Scientist: The target is a protein of the polyketide cyclase/dehydrase and lipid transport family, from Bacteroidota; the sequence may be a single domain of it. Target sequence: MENENNVVFTKIEIQATPEQVWNVLTDWNMLKEWSSSFIGISVSKPVKGEKFVSYFKNPLSSGNIALEHICTEYEEGVKFGWSGDIIGKIKDHHVYSLEPTPSGTTLFKQEDGLHGPHSKFFNFLAEHKMTAMYKRFNKELKIRVESIYLKY
The binder is a 68-residue minibinder, and every edit is made in it. Starting binder sequence: LSEREREYLRERERHKRIARRVLLEQLRTSTDPKEREKILAFYYFLMDDDDDDLDSSSDDDDDDDDDY

A model of the two together, with the target as the first chain:
């Protein structure tokens, strides 16, 4: 399955259908209203095999960090993945995926990792921080989705 | 601190030294201000140990931190 396995894996159950979760997740213009980390992309809809830019909050300033990616996966209501240069020859491979549960809710999953020269050292240092950041994103997404679709 | 915890901290410091050397070399050879900003942001993301370096915070009390 993997070439150089990812090292970060998170999941959270969201009390909404995969379609509802997907609608919130992919409303890119509203990301910055609820996410403290991933705040937008440069296109209205990613296309598998094509480039796009993602924007993240810059820890060093009030501005944004722009990262170039290639969309590796895009299946409506199911998954969105990308890879791109993080720094030097180090790339990520990040995937969001939605899995319906037997009760009709959604298991939102993320996976990610750093790949390329020296990636072992970078992953060792980054794994906990990336995991924490993605767990925060998961909670923020859950809160946003449930505030829209789970009225009480 | 247990010996396992001390070994983890030593290992973490070794990895930080290697990563710092790699990142500083990339910074020295980069002339694009946007690329330099990304390198710096990534450096601080990796090297910030506040959350991981708090062995003593695991003994912490319950209150506060803003507290802290």
């Amino acid at each position: 399955m993997e070439n150089e396995n990812n090292v970060v894996f998170t999941k959270i159950e969201i009390q909404a259908t995969p379609e509802q979760v997907w609608n919130v997740l992919t409303d890119w213009n509203m990301l910055k209203e609820w996410s403290s980390s991933f705040i937008g992309i440069s296109v209205s809809k990613p296309v598998k095999g094509e480039k796009f830019v993602s924007y993240f909050k810059n820890p060093l300033s009030s501005g944004n960090i722009a990262l170039e990616h290639i969309c590796t996966e895009y299946e409506e209501g199911v998954k969105f993945g990308w890879s791109g240069d993080i720094i030097g020859k180090i790339k990520d491979h990040h995937v969001y995926s939605l899995e319906p549960t037997p009760s009709g809710t959604t298991l939102f999953k993320q996976e990610d990792g750093l790949h390329g020269p020296h990636s072992k050292f970078f992953n060792f240092l980054a794994e906990h921080k990336m995991t924490a950041m993605y767990k925060r994103f998961n909670k923020e997404l859950k809160i946003r989705v449930e505030s829209i679709y789970l009225k009480y | 601190l247990s010996e396992r915890e001390r070994e983890y901290l030593r290992e973490r410091e070794r990895h930080k030294r290697i990563a710092r050397r790699v990142l500083l070399e990339q910074l020295r050879t980069s002339t694009d201000p946007k690329e330099r900003e990304k390198i710096l942001a990534f450096y601080y993301f990796l090297m910030d140990d506040d959350d991981d370096d708090l062995d003593s915070s695991s003994d912490d009390d319950d209150d506060d931190d803003d507290d802290y």
Where does it sit?

Colleague: Across two surfaces of the target. One is a helix offering Phe121, Phe122, Phe124 and Leu125, with Lys129 and Met130 further along. The other is strand and loop: Asn58 to Leu60, Ile65, Leu67, and Asp85 to Ile87. The binder's helix 1 runs along the target's phenylalanines. Its helix 2 spans both surfaces, and the loop after it reaches Lys129. Nothing here is measured: the structures, and the effect of each sequence change, are inferred by computation. Each variant is compared with the incumbent, the best design so far.

Scientist: Start on helix 2 with Glu37 to Asp and Ala41 to Phe. Glu37 hydrogen-bonds to the target's Asn58 and touches Ile65; Ala41 rests on Pro59. For binding to the target, is this variant an upgrade or a downgrade?

Colleague: A downgrade, by prediction, so the incumbent stays. Asp37 loses steady contact with the target, perhaps because its side chain is shorter. Phe41 keeps Pro59 and adds Ile65, but that extra contact brings no predicted gain. With two edits together, the blame can't be assigned.

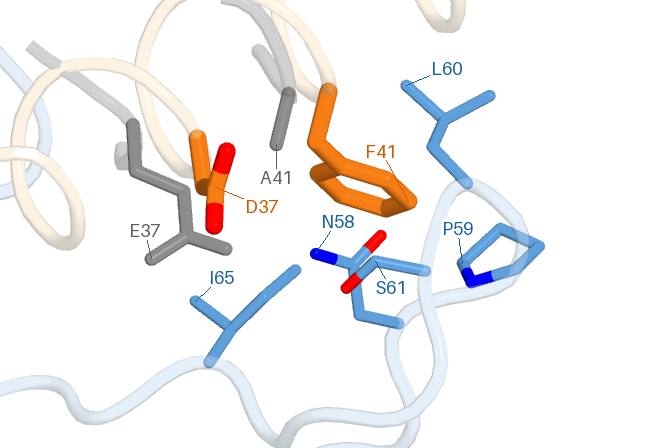
Close-up of the edits Glu37 to Asp and Ala41 to Phe near the target's Asn58, Pro59, Leu60, Ser61 and Ile65, with old side chains gray, new ones orange and target residues blue. Each close-up shows one of several predicted models, with close polar atoms joined by dashes; the text follows the consensus of the predictions, so the two can differ.

Scientist: Next, His15 to Tyr in helix 1, with Phe42 to Thr and Leu46 to Val in helix 2. His15 touches the target's Phe121, Phe124 and Leu125. Phe42 reaches Ile86, Ile87, Leu114 and Phe122, and Leu46 covers Phe122, Leu125 and Ala126. Does this variant improve binding to the target?

Colleague: No, it's predicted to be roughly neutral, and the incumbent is unchanged. Tyr15 keeps all three of its neighbors, as one aromatic ring replacing another plausibly would. Thr42 holds only Ile87 and Phe122, and Val46 gives up Ala126. Both are smaller than what they replace, so they likely cover less.

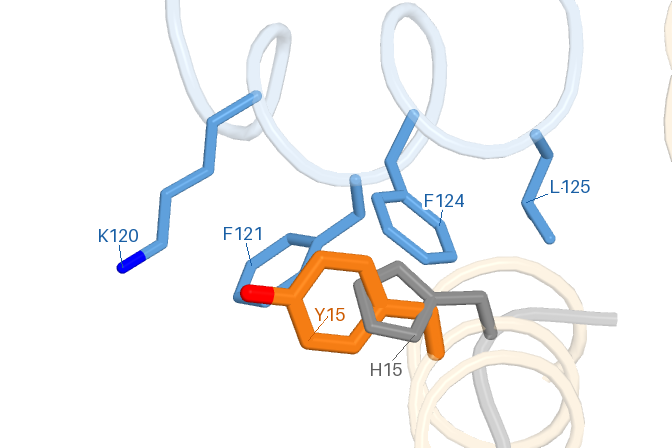
Close-up of the edit His15 to Tyr near the target's Lys120, Phe121, Phe124 and Leu125.

Scientist: Now Val22 to Ile in helix 1 and Phe42 to Ile in helix 2. Val22 touches the target's His118 and Phe122; Phe42 has the contacts I just listed. True or false: with these edits, the binder no longer binds the target as well as the incumbent.

Colleague: False; it's predicted to bind better. Ile22 and Ile42 carry forward in the new incumbent. Ile22 keeps both of its contacts. Ile42 keeps the target's Ile86 and Ile87 but lets go of Leu114 and Phe122. Nearby, the binder's Lys38 now hydrogen-bonds to the backbone of the target's Asp85 and Ile86. A branched, greasy side chain suits the isoleucines there, though the two edits aren't separated.

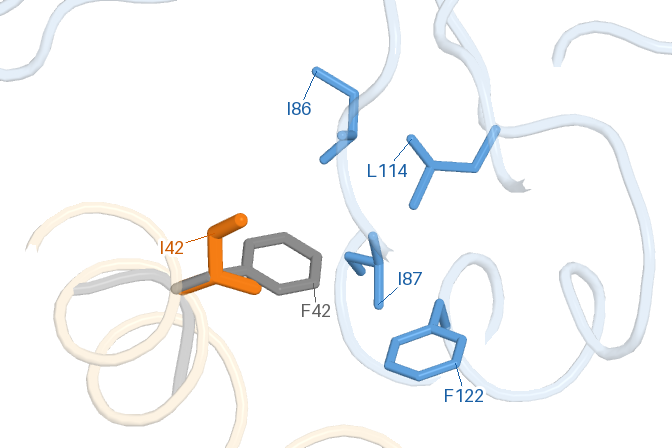
Close-up of the edit Phe42 to Ile near the target's Ile86, Ile87, Leu114 and Phe122.

Scientist: Ala19 to Thr in helix 1, plus Asp63 to Leu and Asp64 to Ser in the tail. Ala19 touches the target's Phe122, while the two aspartates have no steady contact. Real talk, is this variant bad news for binding?

Colleague: No, it's neutral news in the prediction, and the incumbent holds. Thr19 keeps Phe122 and adds the target's Leu125, as a slightly larger side chain might. The tail residues still touch nothing, so little was at stake there.

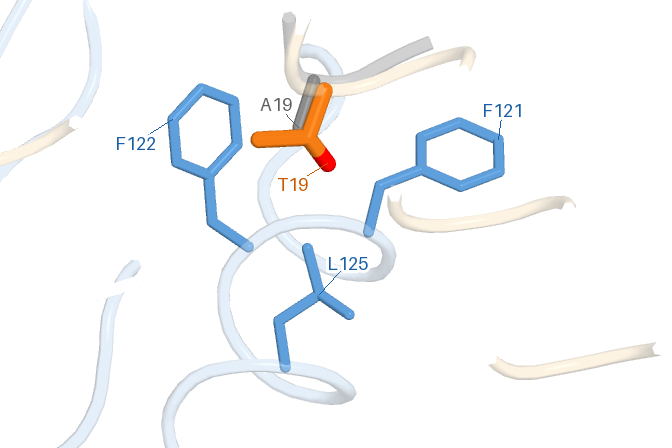
Close-up of the edit Ala19 to Thr near the target's Phe121, Phe122 and Leu125.

Scientist: Gln26 to Arg in helix 1 and Lys38 to Arg in helix 2. Gln26 only grazes the target's Ile87 and Gly88. Lys38 lies on Ile65 and Leu67 and hydrogen-bonds to the backbone of Asp85 and Ile86. Upgrade or downgrade?

Colleague: Neither; a sideways move, as modelled. The incumbent stays. Arg26 settles against the target's Gly88. Arg38 keeps Leu67 and the bond to Ile86's backbone but drops Ile65 and Asp85. Both edits leave a long, positive side chain at position 38, which probably explains how little changes there.

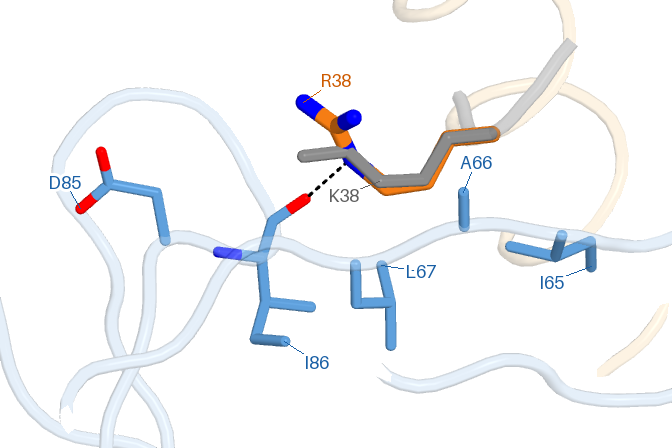
Close-up of the edit Lys38 to Arg near the target's Ile65, Ala66, Leu67, Asp85 and Ile86.

Scientist: Ala41 to Leu in helix 2 and Tyr68 to Asn at the end of the chain. Ala41 now touches the target's Ile65, and Tyr68 touches nothing steadily. Does this variant improve binding?

Colleague: No, the computed result is about level, so neither edit is kept. Leu41 holds Ile65 and adds the target's Leu60, yet the binder's Ile42 loses Ile87. One greasy contact is gained and another lost, which may be why nothing moves. Asn68 stays out of contact.

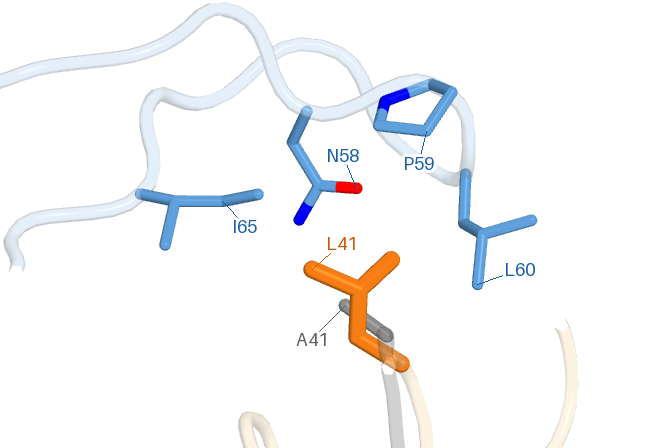
Close-up of the edit Ala41 to Leu near the target's Asn58, Pro59, Leu60 and Ile65.

Scientist: Three edits now: His15 to Met and Leu23 to Phe in helix 1, and Phe45 to Leu in helix 2. His15 still touches the target's Phe121, Phe124 and Leu125. Leu23 touches Ile87 and Phe122. Phe45 covers Lys129 and Met130, and its backbone hydrogen-bonds to Lys129. True or false: the binder no longer binds as well as the incumbent.

Colleague: True, and by a wide margin in the prediction. The incumbent stays. The whole binder shifts on the target. Met15 keeps its three contacts, Phe23 loses Phe122, and Leu45 leaves Lys129 and Met130 for Pro59. The lost aromatic ring at 45 is one plausible cause, but three edits came together.

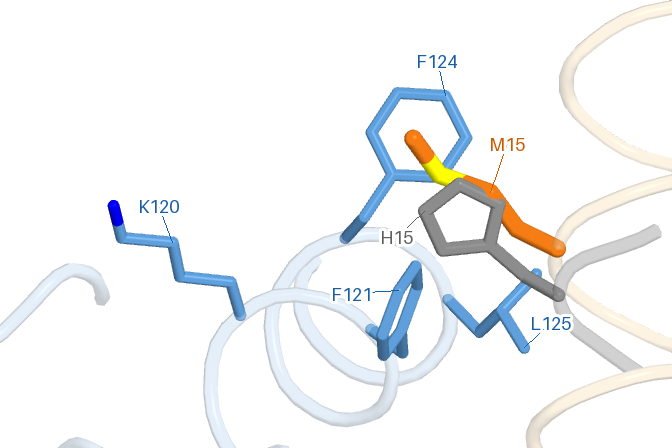
Close-up of the edit His15 to Met near the target's Lys120, Phe121, Phe124 and Leu125.

Scientist: Glu11 to Asn in helix 1 and Leu40 to Arg in helix 2. Glu11 touches the target's Phe124, and Leu40 only brushes Leu60. Is this variant bad news for binding?

Colleague: No, neutral news again, as predicted, and the incumbent is the same. The shorter Asn11 has only a glancing contact with Phe124, and Arg40 brushes Leu60 just as leucine did. Neither residue had much contact to lose.

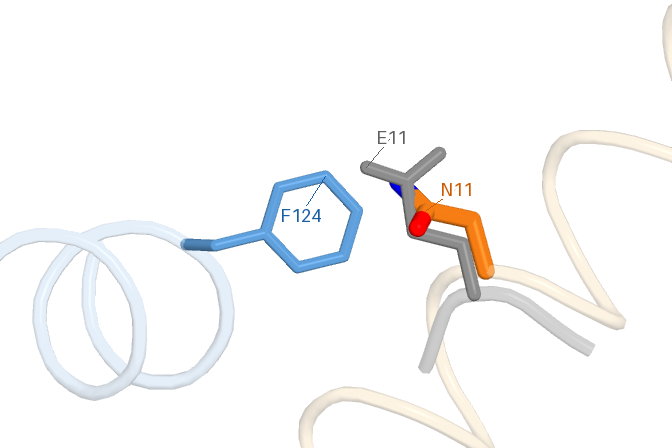
Close-up of the edit Glu11 to Asn near the target's Phe124.

Scientist: Tyr8 to Ala and Arg12 to Lys, both in helix 1. Tyr8 touches the target's Phe124. Arg12 does too, while sitting close to Lys129, which has the same charge. Upgrade or downgrade?

Colleague: Neither; the prediction puts it level with the incumbent, which stays. Ala8 is too small to keep a steady contact. Lys12 still touches Phe124 and is no longer listed close to Lys129. Easing that repulsion might offset the lost tyrosine, but the pair can't show it.

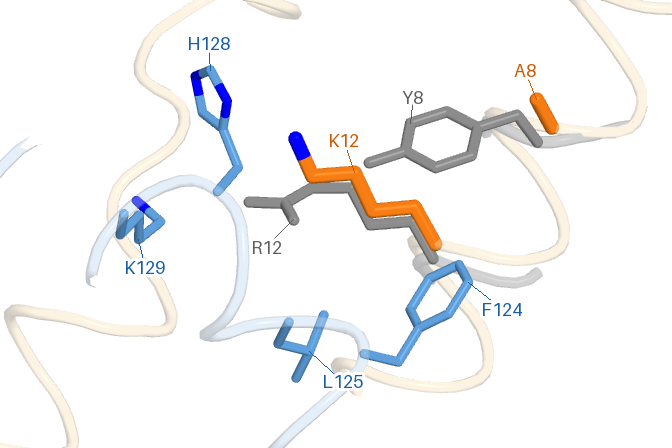
Close-up of the edits Tyr8 to Ala and Arg12 to Lys near the target's Phe124, Leu125, His128 and Lys129.

Scientist: Glu5 to Gln in helix 1, Asp48 to Gln in the loop, and Ser57 to Ile in helix 3. Asp48's backbone hydrogen-bonds to the target's Lys129; the other two have no steady contact. Does this variant improve binding to the target?

Colleague: Yes, by prediction. Gln5, Gln48 and Ile57 join the incumbent. Gln48 keeps the backbone bond, and residues 5 and 57 still touch nothing. The new contacts come from unedited residues: the binder's Asp50 forms a salt bridge with the target's Lys129, and Asp53 meets His128. Opposite charges at Lys129 may help, but no single edit can be credited.

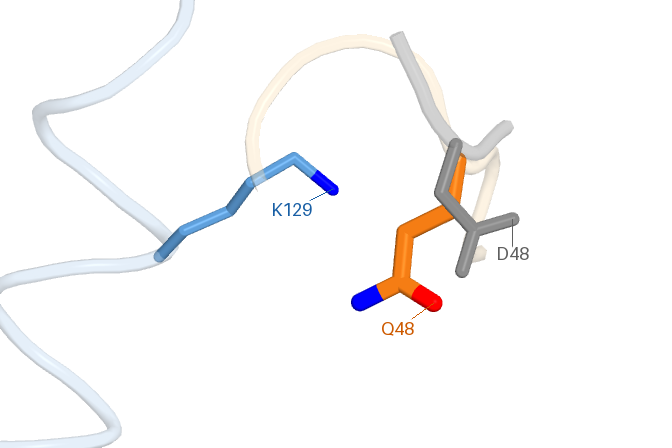
Close-up of the edit Asp48 to Gln near the target's Lys129.

Scientist: Tyr8 to Ala returns, this time with Tyr68 to Asp. Tyr8 touches the target's Phe124, and Tyr68 has no contact. True or false: it no longer binds as well as the incumbent.

Colleague: True, it's predicted to bind less well, and the incumbent stays. Ala8 again loses Phe124, and the binder's Asp53 loses His128. Losing an aromatic side chain beside a phenylalanine is a reasonable suspect. Still, Tyr8 to Ala came out level in its earlier pairing, so the cost is uncertain.

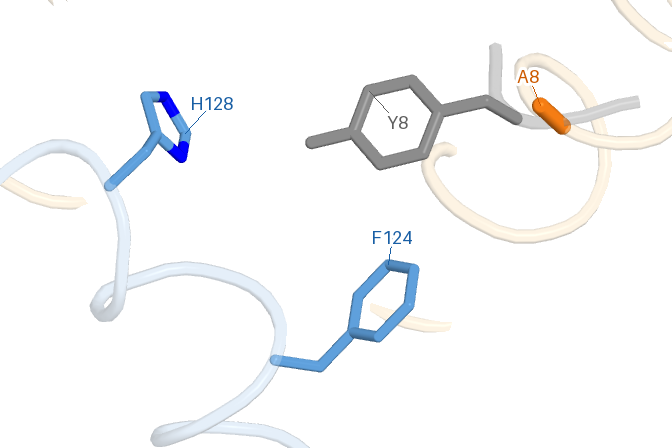
Close-up of the edit Tyr8 to Ala near the target's Phe124 and His128.

Scientist: Tyr8 to Arg in helix 1, with Tyr44 to Ala and Met47 to Gln in helix 2. Tyr8 touches Phe124, Tyr44 lies on the target's Pro59 and Leu60, and Met47 skims Leu125. Is this bad news for binding?

Colleague: Yes, binding suffers badly in the prediction, and none of the three is kept. Arg8 still reaches Phe124. Ala44 keeps Leu60 but loses Pro59, and Gln47 loses its faint contact. Less greasy surface at 44 and 47 fits the drop, though the share of each edit is unknown.

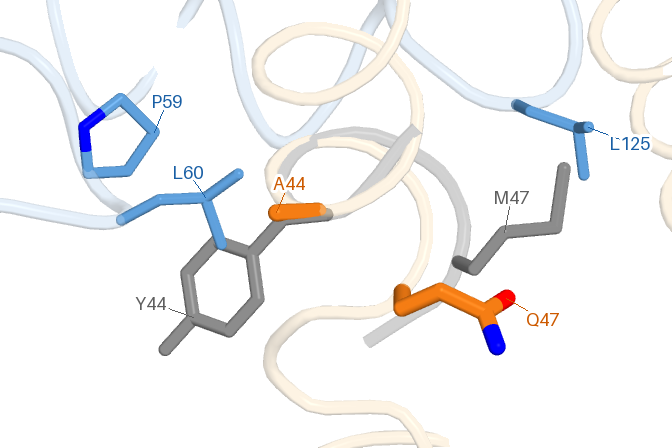
Close-up of the edits Tyr44 to Ala and Met47 to Gln near the target's Pro59, Leu60 and Leu125.

Scientist: Arg12 to His in helix 1 and Gln48 to Pro in the loop. Arg12 now only grazes the target's Phe124 and Leu125. Gln48's backbone hydrogen-bonds to Lys129. Upgrade or downgrade?

Colleague: A downgrade, and a large one as computed. The incumbent stays. His12 actually sits more firmly on Phe124 and Leu125. Pro48, however, loses the backbone bond, and the binder's Asp50 and Asp53 lose Lys129 and His128. The missing salt bridge is a likely part of it, but the edits aren't separated.

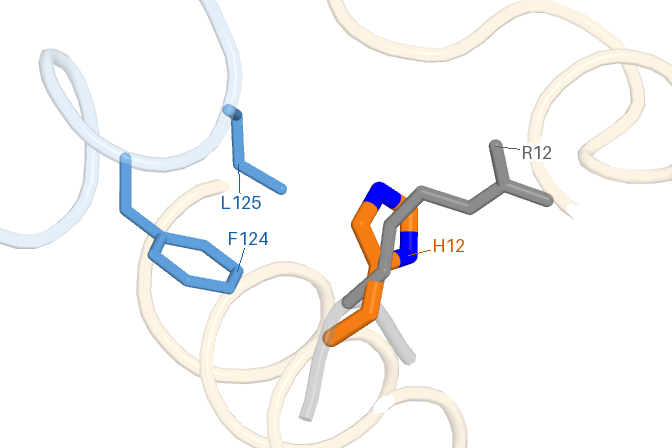
Close-up of the edit Arg12 to His near the target's Phe124 and Leu125.

Scientist: In helix 2, Lys38 to Asp and Phe45 to Leu. Lys38 touches the target's Leu67 and hydrogen-bonds to Ile86's backbone; Phe45 covers Lys129 and Met130. Does this variant improve binding?

Colleague: No, it makes predicted binding much worse, so the incumbent remains. Asp38 is shorter and oppositely charged, and it barely meets Ala66. Leu45 again moves to Pro59, leaving Lys129 and Met130. Either edit could be responsible, but this is the second sharp drop that includes Phe45 to Leu.

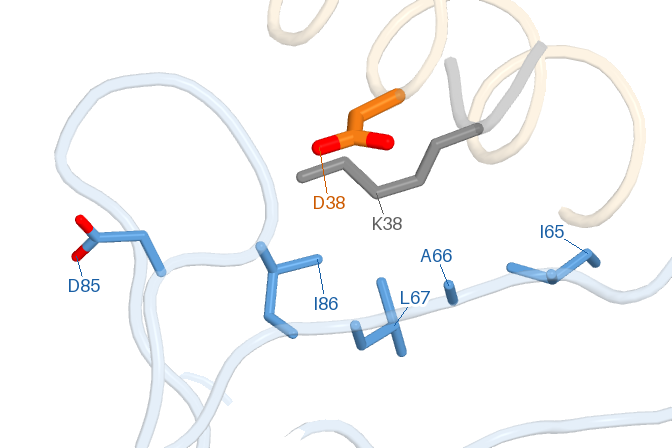
Close-up of the edit Lys38 to Asp near the target's Ile65, Ala66, Leu67, Asp85 and Ile86.

Scientist: Tyr44 to Phe and Leu46 to Phe, also in helix 2. Tyr44 touches the target's Pro59 and Leu60; Leu46 covers Phe122, Leu125 and Ala126. True or false: it no longer binds as well as the incumbent.

Colleague: True, it's predicted to bind less well, and neither edit is kept. The contacts don't explain it: Phe44 keeps both of its own, and Phe46 keeps all three and adds the target's Ile87. Phenylalanine's bulk at 46 may fit poorly, but that's a guess.

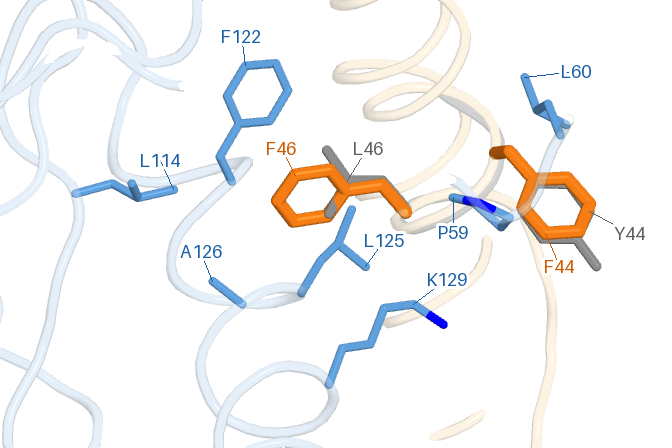
Close-up of the edits Tyr44 to Phe and Leu46 to Phe near the target's Pro59, Leu60, Leu114, Phe122, Leu125, Ala126 and Lys129.

Scientist: Glu37 to Phe in helix 2 and Asp65 to Gly in the tail. Glu37 hydrogen-bonds to the target's Asn58 and Ser61 and touches Ile65; Asp65 touches nothing. Is this bad news for binding?

Colleague: No, neutral news, as modelled, with the incumbent unchanged. Phe37 can't replace those polar contacts and merely brushes Asn58 and Asn64. Glu37's hydrogen bonds therefore look dispensable, perhaps because they lie at the edge of the site.

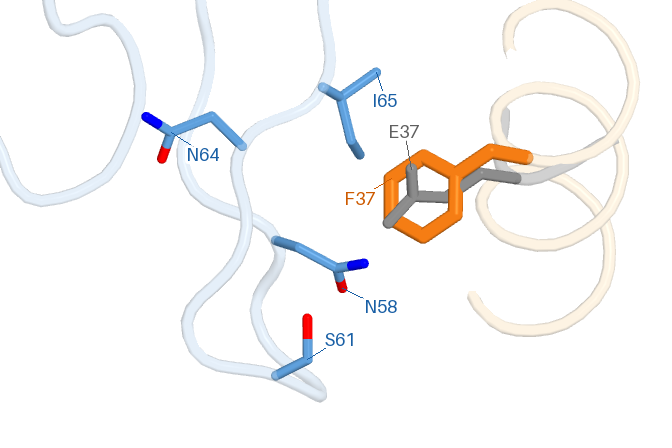
Close-up of the edit Glu37 to Phe near the target's Asn58, Ser61, Asn64 and Ile65.

Scientist: Lys38 to Leu and Tyr44 to Trp. Lys38 touches the target's Leu67 and bonds to Ile86's backbone; Tyr44 touches Pro59 and Leu60. Upgrade or downgrade?

Colleague: Neither; a predicted sideways move, and the incumbent stays. Leu38 loses the hydrogen bond but keeps Leu67, as a greasy side chain can. Trp44 keeps Pro59 and Leu60, so a large aromatic ring still covers them.

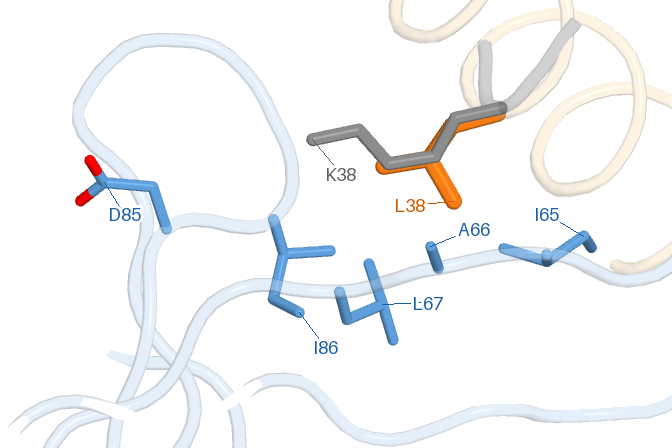
Close-up of the edit Lys38 to Leu near the target's Ile65, Ala66, Leu67, Asp85 and Ile86.

Scientist: Glu11 to Lys and Gln26 to Arg, both in helix 1. Glu11 touches Phe124, and Gln26 grazes the target's Ile87 and Gly88. Does this variant improve binding to the target?

Colleague: Yes, by prediction, and Lys11 and Arg26 enter the incumbent. Their own contacts read the same as before, so they don't explain the gain. Elsewhere, the binder's Arg12 touches Phe124 again, and Asp52 and Asp53 both engage the target's His128. How the edits lead to that is unclear.

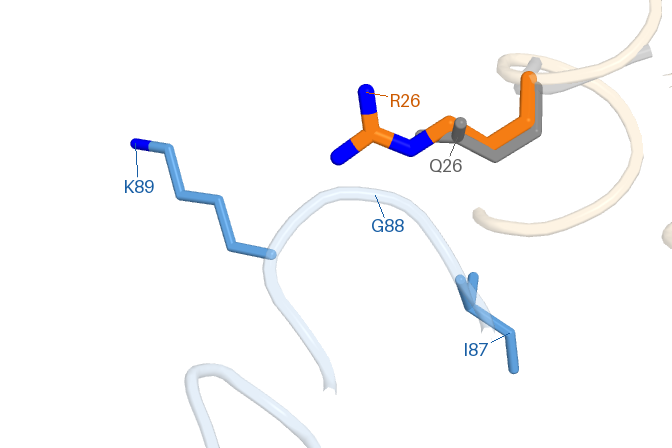
Close-up of the edit Gln26 to Arg near the target's Ile87, Gly88 and Lys89.

Scientist: So which design finishes best?

Colleague: That variant does. It's predicted to be far better than the start, with a confident modelled interface. It carries Gln5, Lys11, Ile22, Arg26, Ile42, Gln48 and Ile57. Final binder sequence: LSERQREYLRKRERHKRIARRILLERLRTSTDPKEREKILAIYYFLMQDDDDDLDSISDDDDDDDDDY

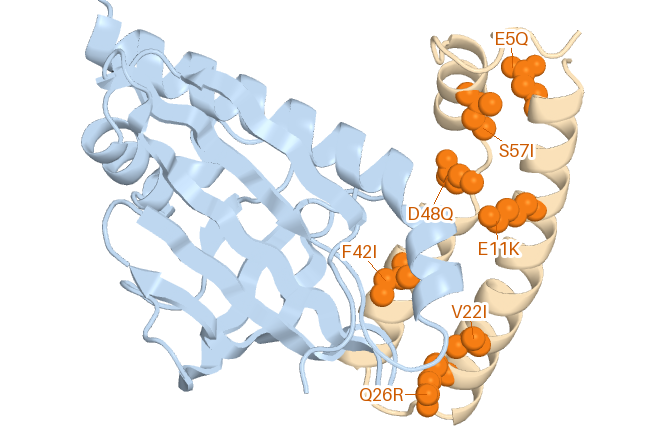
The whole final complex, with the target pale blue, the binder pale orange, and the side chains that differ from the start shown as orange spheres.

Scientist: What does this target want from a binder?

Colleague: The predictions favor a greasy helix 1 along the target's Phe121, Phe122, Phe124 and Leu125. Position 15 accepts histidine or tyrosine, 19 a small residue, 22 isoleucine and 23 leucine. Tyrosine at 8 is the safer choice, since alanine there comes out level once and worse once.

On helix 2, they favor isoleucine at 42 against Ile86 and Ile87, and leucine at 46. Position 44 seems to want a large aromatic: tryptophan holds level, while alanine appears in a steep drop. Phenylalanine there shares a loss with the edit at 46, so its own effect is open. Keep phenylalanine at 45 by Lys129 and Met130; both variants with leucine there fall sharply, though always alongside other edits.

Scientist: And the polar positions?

Colleague: At 38, a long side chain that can lie on Leu67 does well, whether lysine, arginine or leucine; aspartate is the one to avoid. Position 37 looks forgiving. In the loop and the start of helix 3, keep the acids at 50, 52 and 53 facing Lys129 and His128, and avoid proline at 48, with the caution that it was only tried beside another edit. Finally, don't count contacts as gains in themselves: bulkier residues at 41 and 46 add some, and no variant containing them is predicted to bind better.